Scientist: The target is a pyruvate/ketoisovalerate oxidoreductase catalytic domain-containing protein from the PVC group: MKTQMVNVKIAGLGGMGVLTATRILAEVFFRRGLDVKKAEVHGMSQRGGSVCSDVRAGEKVFSPMIPAGGTDFLVLFQDDQLPLYEADCSPRTVILRASTLDQSALANKRALNSAMIGMLSREFADVPAEDWRAVIRDTFPAKLLDANLSAFELGRSHAR

The starting design is a 64-residue minibinder: MEPKKVILEFSKPNVSYTFYIPLSSIEDLEEEARELRKFMRAQGFSEEEIERAIERQEETFRSR

Co-folded model of the target and the binder:
């Protein structure tokens, strides 16, 4: 019984919480017993603000880099960054966009990363919601937990 | 309650690579790092950079 490899790309601009979202995702998969590798790339564009992170998880991961066309889920914090990653995607790629979320419902706009993790978490039905919540509790200081946990629930309840 | 792990992180100005290795399932960090060395050389890390990262974690691993 082999777990299929999953390739997640998380992309946006510096300061939007892309790297924190990446750490949460990697930790959730690691606690599930998966082999996990990640690659973080920044400064890819002339604008200097683009941030991209690959998380790969499965029974055995040989490289942290997602191959061309190999992205299963693209978590996109900023829509105008999409063209940078089109070669990494295929027709099967599920694109999850921050722009579809009612961000005015966030108690704290810095919790957008937890909301995007919530949205992504629906794609992994075999991972209980509590596994995601446990990692969020371990990631943020106590004063930020309420905002990030509520953001996670907002994203997880989001209709696709 | 978090499982103990070794994290190998290799950084250049524009890129970072991170590998998660559970301590409970690893007997020899250097053997686990063999496949990583091939990838890391291809990314332009020197043998010295790779060896230092592995040796640093080996000392931590053996102290347990």
């Amino acid at each position: 019984m082999k777990t299929q490899m999953v390739n997640v790309k998380i992309a946006g601009l510096g300061g939007m919480g892309v790297l924190t979202a990446t750490r949460i995702l990697a930790e959730v998969f690691f606690r599930r017993g998966l082999d996990v590798k990640k690659a973080e790339v920044h400064g890819m564009s002339q604008r200097g603000g683009s941030v991209c992170s690959d998380v790969r998880a499965g029974e055995k991961v040989f490289s942290p880099m997602i191959p061309a066309g190999g992205t299963d889920f693209l978590v996109l914090f900023q829509d105008d960054q999409l063209p940078l990653y089109e070669a990494d995607c295929s027709p099967r790629t599920v694109i999850l966009r921050a722009s579809t979320l009612d961000q005015s419902a966030l108690a704290n706009k810095r919790a957008l990363n937890s909301a995007m993790i919530g949205m992504l978490s629906r794609e992994f039905a075999d991972v209980p919601a509590e596994d995601w919540r446990a990692v969020i509790r371990d990631t943020f200081p106590a004063k930020l937990l309420d905002a990030n946990l509520s953001a996670f629930e907002l994203g997880r309840s989001h209709a696709r | 309650m978090e499982p103990k792990k070794v994290i190998l992180e290799f950084s250049k100005p524009n890129v970072s690579y991170t590998f998660y290795i559970p301590l409970s399932s690893i007997e020899d960090l250097e053997e686990e790092a063999r496949e990583l060395r091939k990838f890391m050389r291809a990314q332009g890390f020197s043998e010295e950079e790779i060896e230092r990262a592995i040796e640093r974690q080996e000392e931590t691993f053996r102290s347990r």

Where do they meet?

Colleague: The binder's second strand pairs with the target strand running from Val36 to Glu40. On one side, binder Tyr20 lies against a target helix bearing Ala26 and Phe30. On the other, binder Tyr17, Phe19 and Phe39 gather around the target loop containing Pro64. All structures and binding changes here are computed predictions, not measurements. Each candidate is compared with the reference, the best design so far.

Scientist: Following V15I, how does the binder compare with the reference?

Colleague: It is predicted to bind comparably. Val15, on the binder's second strand, only grazes target Glu40 and Val41. Isoleucine, one carbon larger, settles against target Val41 and Met65, but the extra contact brings no clear benefit, so valine stays.

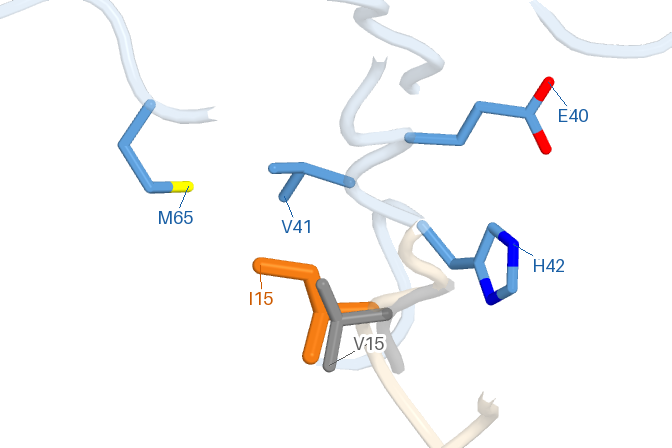
V15I beside target Glu40, Val41, His42 and Met65, with the old side chain gray, the new one orange and target residues blue. In every panel, a dashed line is a polar contact in that particular model; only those that persist from model to model count as bonds in the text.

Scientist: Before I order Y17E, Y20V and F39L together, do they hurt binding?

Colleague: Yes, predicted binding suffers. In the reference, binder Tyr17 touches target Ala39, Pro64 and Met65, Tyr20 covers target Ala26, Phe30, Val36 and Lys38, and Phe39, on the first helix, meets the Pro64 loop. The candidate has no reliable pose. Losing three aromatic rings plausibly strips away too much packing, but no single substitution can be blamed.

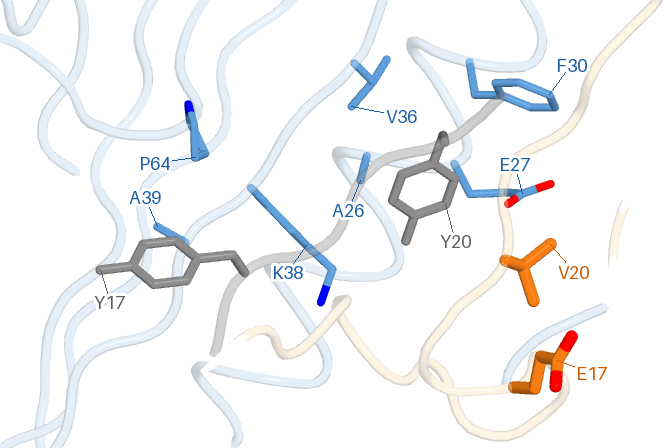
Y20V and Y17E laid onto the reference pose, near target Ala26, Phe30, Val36, Lys38, Ala39 and Pro64.

Scientist: Is the T18Q candidate worth pursuing?

Colleague: Not for binding, which is predicted to be about unchanged. Both side chains at this strand position lie against target Lys38, and the backbone hydrogen bond to it survives. A salt bridge appears between binder Glu35 and target Lys60, with no evident payoff.

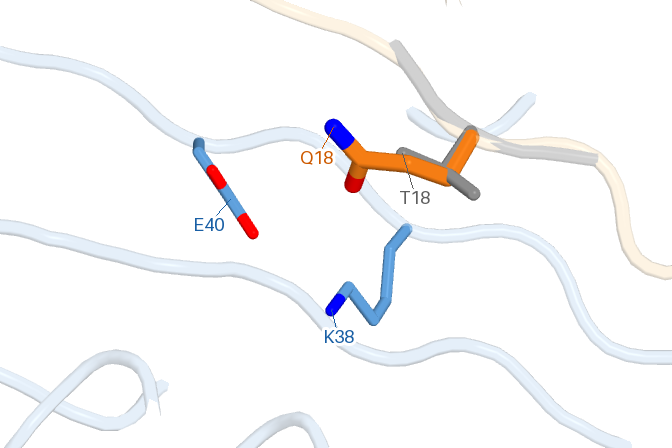
T18Q beside target Lys38 and Glu40.

Scientist: Does E2Q help or hurt?

Colleague: Neither, in the prediction. Glu2, in the binder's opening loop, forms a salt bridge with target Arg31 but also sits near the like charges of target Glu27 and Asp138. Neutral glutamine keeps no steady contact. Attraction and repulsion may have been cancelling, or this end may matter little.

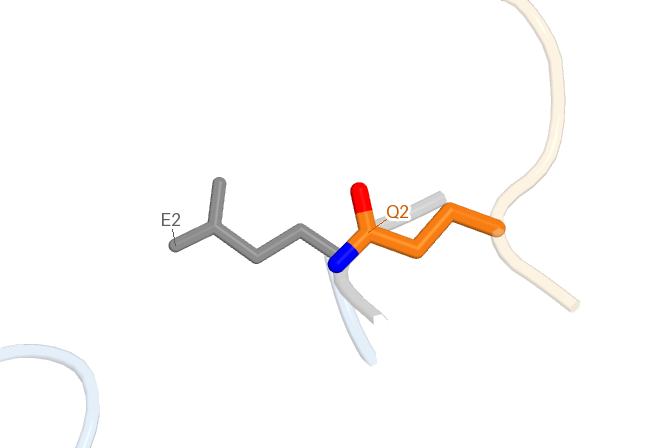
E2Q with the old binder laid onto the new pose, and no target residue close enough to draw.

Scientist: How does F39K compare with the reference?

Colleague: It is predicted to bind worse. Binder Phe39 rests on target Ser63, Pro64 and Met65, and with lysine the complex cannot be placed reliably. A charge is probably unwelcome against this largely nonpolar patch.

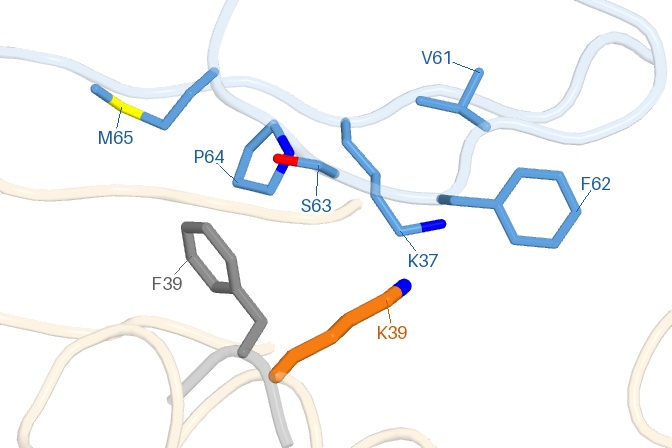
F39K laid onto the reference pose, near target Lys37 and Val61 through Met65.

Scientist: Would ordering E2K cost me any binding?

Colleague: No, it is predicted to be essentially neutral. Lysine reverses the charge that paired with target Arg31, though the pose is too uncertain to assign new contacts. With glutamate, glutamine and lysine faring alike, binder position 2 seems to contribute little.

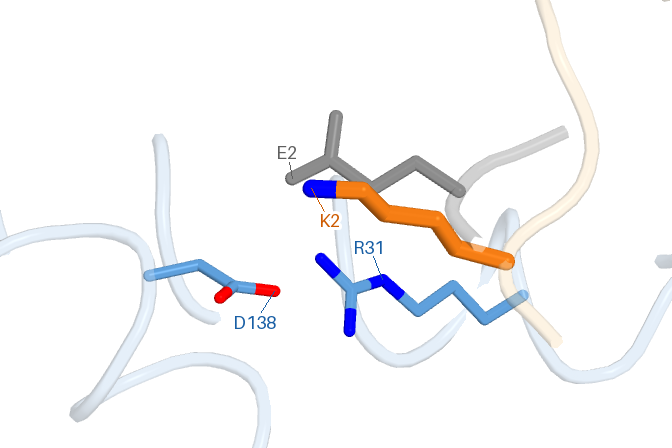
E2K near target Arg31 and Asp138.

Scientist: Is a candidate with Y17D, T18A and F19Y worth pursuing?

Colleague: No, it is expected to bind worse, and no dependable pose emerges. These consecutive binder strand residues originally cover target Lys37, Lys38, Ala39, Pro64 and Met65. Aspartate replaces a ring with a short charged group, alanine trims a side chain, and tyrosine adds a hydroxyl near the Pro64 patch. Both candidates with an acid at 17 fare worse, which is suggestive, but neither isolates it.

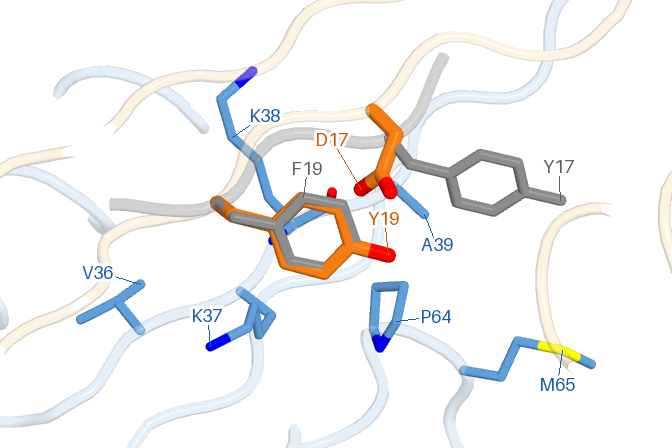
F19Y and Y17D near target Val36 through Ala39, Pro64 and Met65.

Scientist: Do N14D, S16A and Y20H together help or hurt?

Colleague: Neither, as predicted, although the pose is uncertain. Binder Asn14, in a loop, and Ser16, on the strand, hydrogen-bond to target His42 and Glu40 through the backbone, which other side chains could also do. Histidine keeps a flat ring at 20, but whether it still covers target Phe30 is unknown.

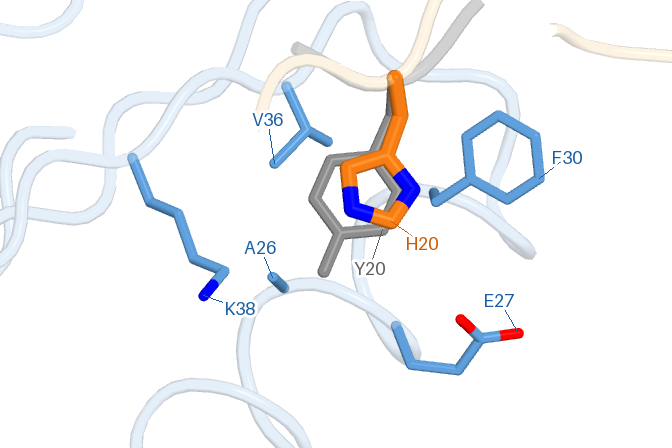
Y20H laid onto the reference pose, near target Ala26, Glu27, Phe30, Val36 and Lys38.

Scientist: Following K5R, N14D and R41E, how does binding compare?

Colleague: It is predicted to be comparable. On the binder's first strand, Arg5 keeps lysine's salt bridge to target Glu27 and its contact with target Phe30. Binder Asp14 retains the backbone bond to target His42, and helix position 41 makes no steady contact with either charge. Binder Glu31 gains a salt bridge to target Lys60, but the starting design remains the reference.

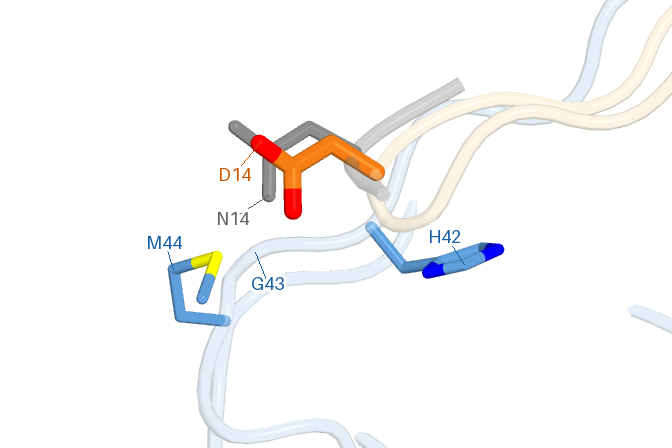
N14D beside target His42, Gly43 and Met44.

Scientist: Before F39I goes on the order sheet, does it hurt binding?

Colleague: No, it is predicted to help greatly, and this becomes the reference. Where phenylalanine lay on target Ser63, Pro64 and Met65, isoleucine meets target Lys37 and Phe62. Elsewhere, binder Ile7 gains target Phe30 and binder Pro22 gains target Leu34 and Asp35, while binder Tyr17 loses target Met65. I infer that a smaller side chain, still nonpolar, lets the whole binder seat better.

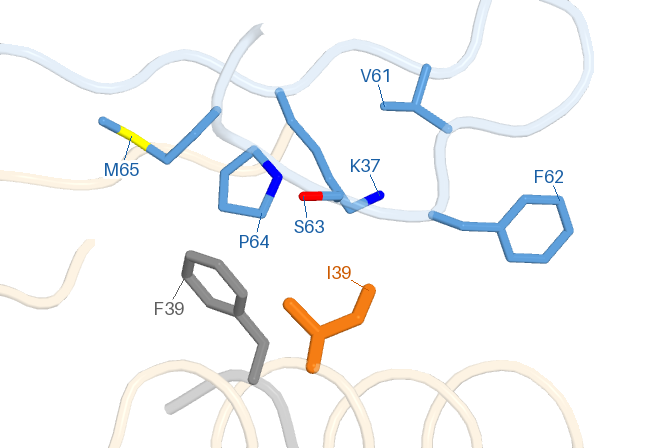
F39I near target Lys37 and Val61 through Met65.

Scientist: On that reference, is Q43L worth pursuing?

Colleague: No, it is predicted to bind worse. Both glutamine and leucine touch target Pro64 from the binder's first helix, and binder Tyr20 even gains contact with target Lys38. The contacts don't explain the decline.

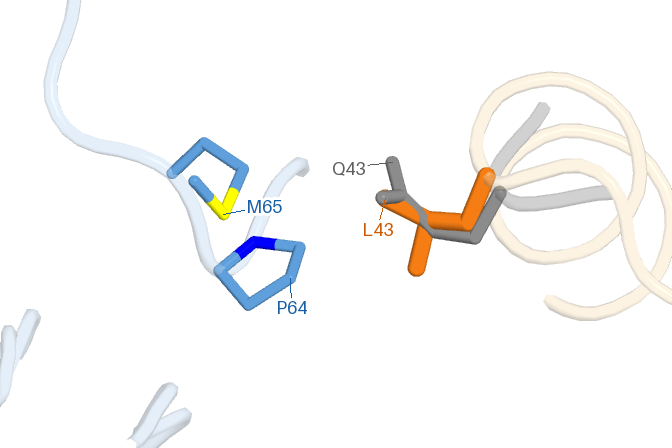
Q43L beside target Pro64 and Met65.

Scientist: Do K5F, E32V and I39F help or hurt?

Colleague: They are predicted to hurt, and the binder adopts a different pose. Binder Lys5 lay against target Phe30, which Phe5 only brushes. On the binder helix, Val32 gives up glutamate's salt bridge to target Lys60 and touches target Lys37 and Phe62. Those were binder Ile39's partners, and Phe39 now meets target Met65 instead. Restoring the ring may undo the earlier gain, but the other substitutions could contribute.

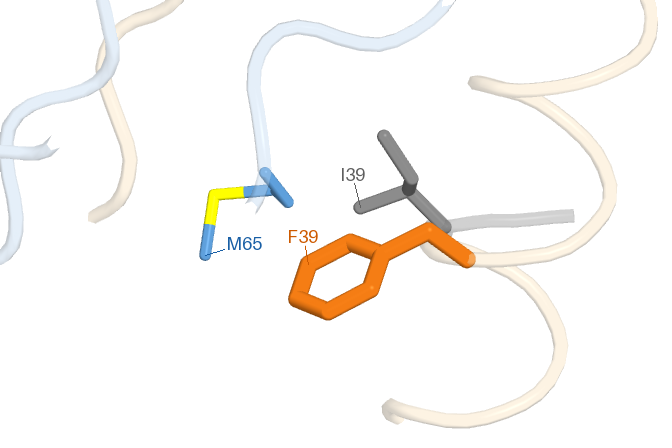
I39F near target Met65, with the old binder laid onto the new pose.

Scientist: How does a candidate with P13S, N14K and Y20I compare?

Colleague: It is predicted to bind far worse. Binder loop position 13 makes no steady contact either way, and Lys14 keeps the backbone bond to target His42. Binder Ile20 holds target Phe30 and Val36 but no longer reaches Ala26, and binder Ile7 loses target Phe30. Thinner packing on the target helix is a plausible cause, though removing proline could also loosen the binder's loop.

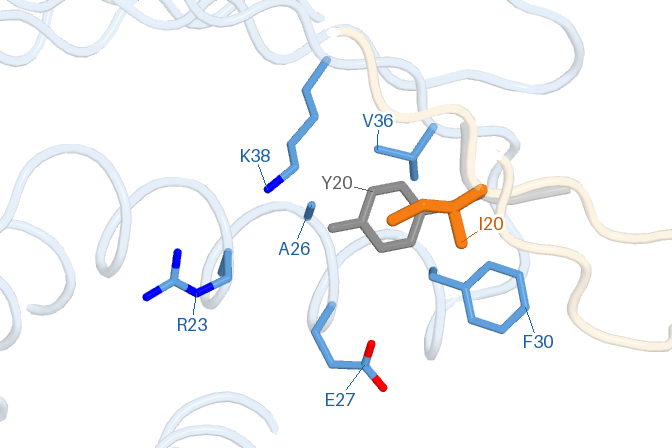
Y20I near target Arg23, Ala26, Glu27, Phe30, Val36 and Lys38.

Scientist: And if I order V15A, does binding suffer?

Colleague: Yes, the predicted loss is large. Binder Val15 only skims target Ala39, Glu40 and His42, and alanine still skims the last two, so the contacts explain little. Valine and isoleucine, which fared alike earlier, both branch at the beta carbon and favor strands. Alanine may support this strand or the binder's own packing less well.

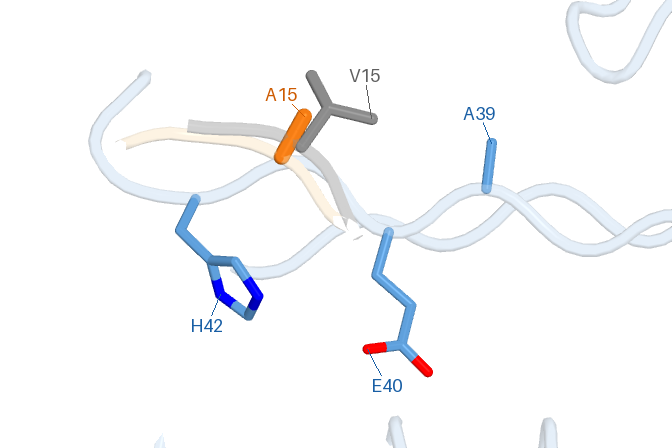
V15A beside target Ala39, Glu40 and His42.

Scientist: Is the combination of P22L, I39L and R41E worth pursuing?

Colleague: Yes, it is predicted to bind better, and it becomes the reference. At the end of the binder strand, Leu22 keeps proline's contacts with target Phe30 and Leu34, adds target Gly33, and makes a backbone hydrogen bond to target Asp35. Unlike proline, leucine has an amide hydrogen to donate, which may help.

Binder Leu39 moves from target Lys37 and Phe62 to Pro64, which binder Gln43 releases, while binder Glu41 has no steady partner. Binder Tyr20 gains target Lys38, Asp28 forms a salt bridge with target Lys60, and binder Glu31 meets target Phe62. The credit can't be divided among the three substitutions.

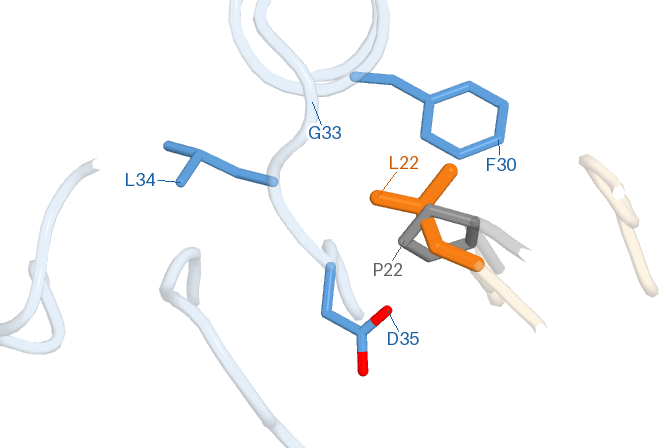
P22L beside target Phe30, Gly33, Leu34 and Asp35.

Scientist: Do V6D, I7Q and E32R help or hurt?

Colleague: They hurt badly in the prediction, leaving no trustworthy pose. On the binder's first strand, Val6 grazes target Phe30 and Ile7 packs against it, so polar replacements could weaken both that contact and the fold. Binder Glu32 sits near target Asp35, touches target Phe62 and forms a salt bridge with target Lys37, which arginine would be expected to repel. Any of these could contribute.

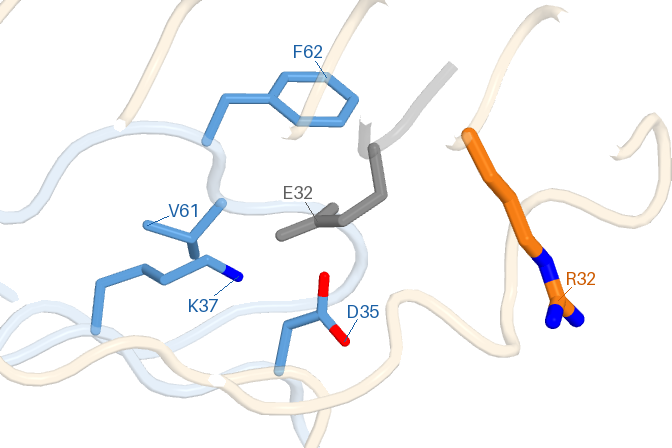
E32R laid onto the reference pose, near target Asp35, Lys37, Val61 and Phe62.

Scientist: Which design comes out best overall?

Colleague: The one carrying P22L, F39L and R41E relative to the start: MEPKKVILEFSKPNVSYTFYILLSSIEDLEEEARELRKLMEAQGFSEEEIERAIERQEETFRSR

It has a confidently modelled interface and is predicted to bind far better than the starting design.

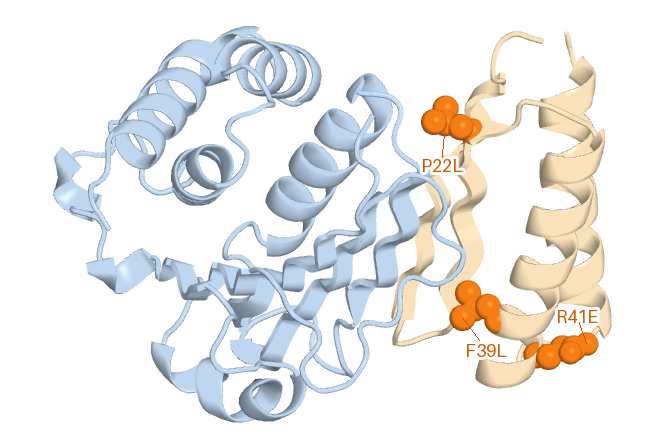
The final complex, with the target pale blue, the binder pale orange and side chains that differ from the start as orange spheres.

Scientist: So what does this target want from a binder?

Colleague: The predictions favor a paired strand, with backbone bonds from binder positions 14, 16, 18, 20 and 22, and nonpolar packing on both sides. Toward target Phe30, they favor Ile7, Leu22 and a ring at 20. Toward target Pro64, they favor keeping Tyr17 and Phe19, with isoleucine or leucine at 39 and glutamine at 43. Binder position 15 suits a beta-branched residue, and the best design sets Asp28 and Glu32 against target Lys60 and Lys37. Binder position 2 tolerates either charge.

The clearest things to avoid are lysine at 39, alanine at 15 and leucine at 43. Acids at 17, valine or isoleucine at 20, polar residues at 6 and 7, and arginine at 32 are also suspect, though that evidence comes only from combined substitutions.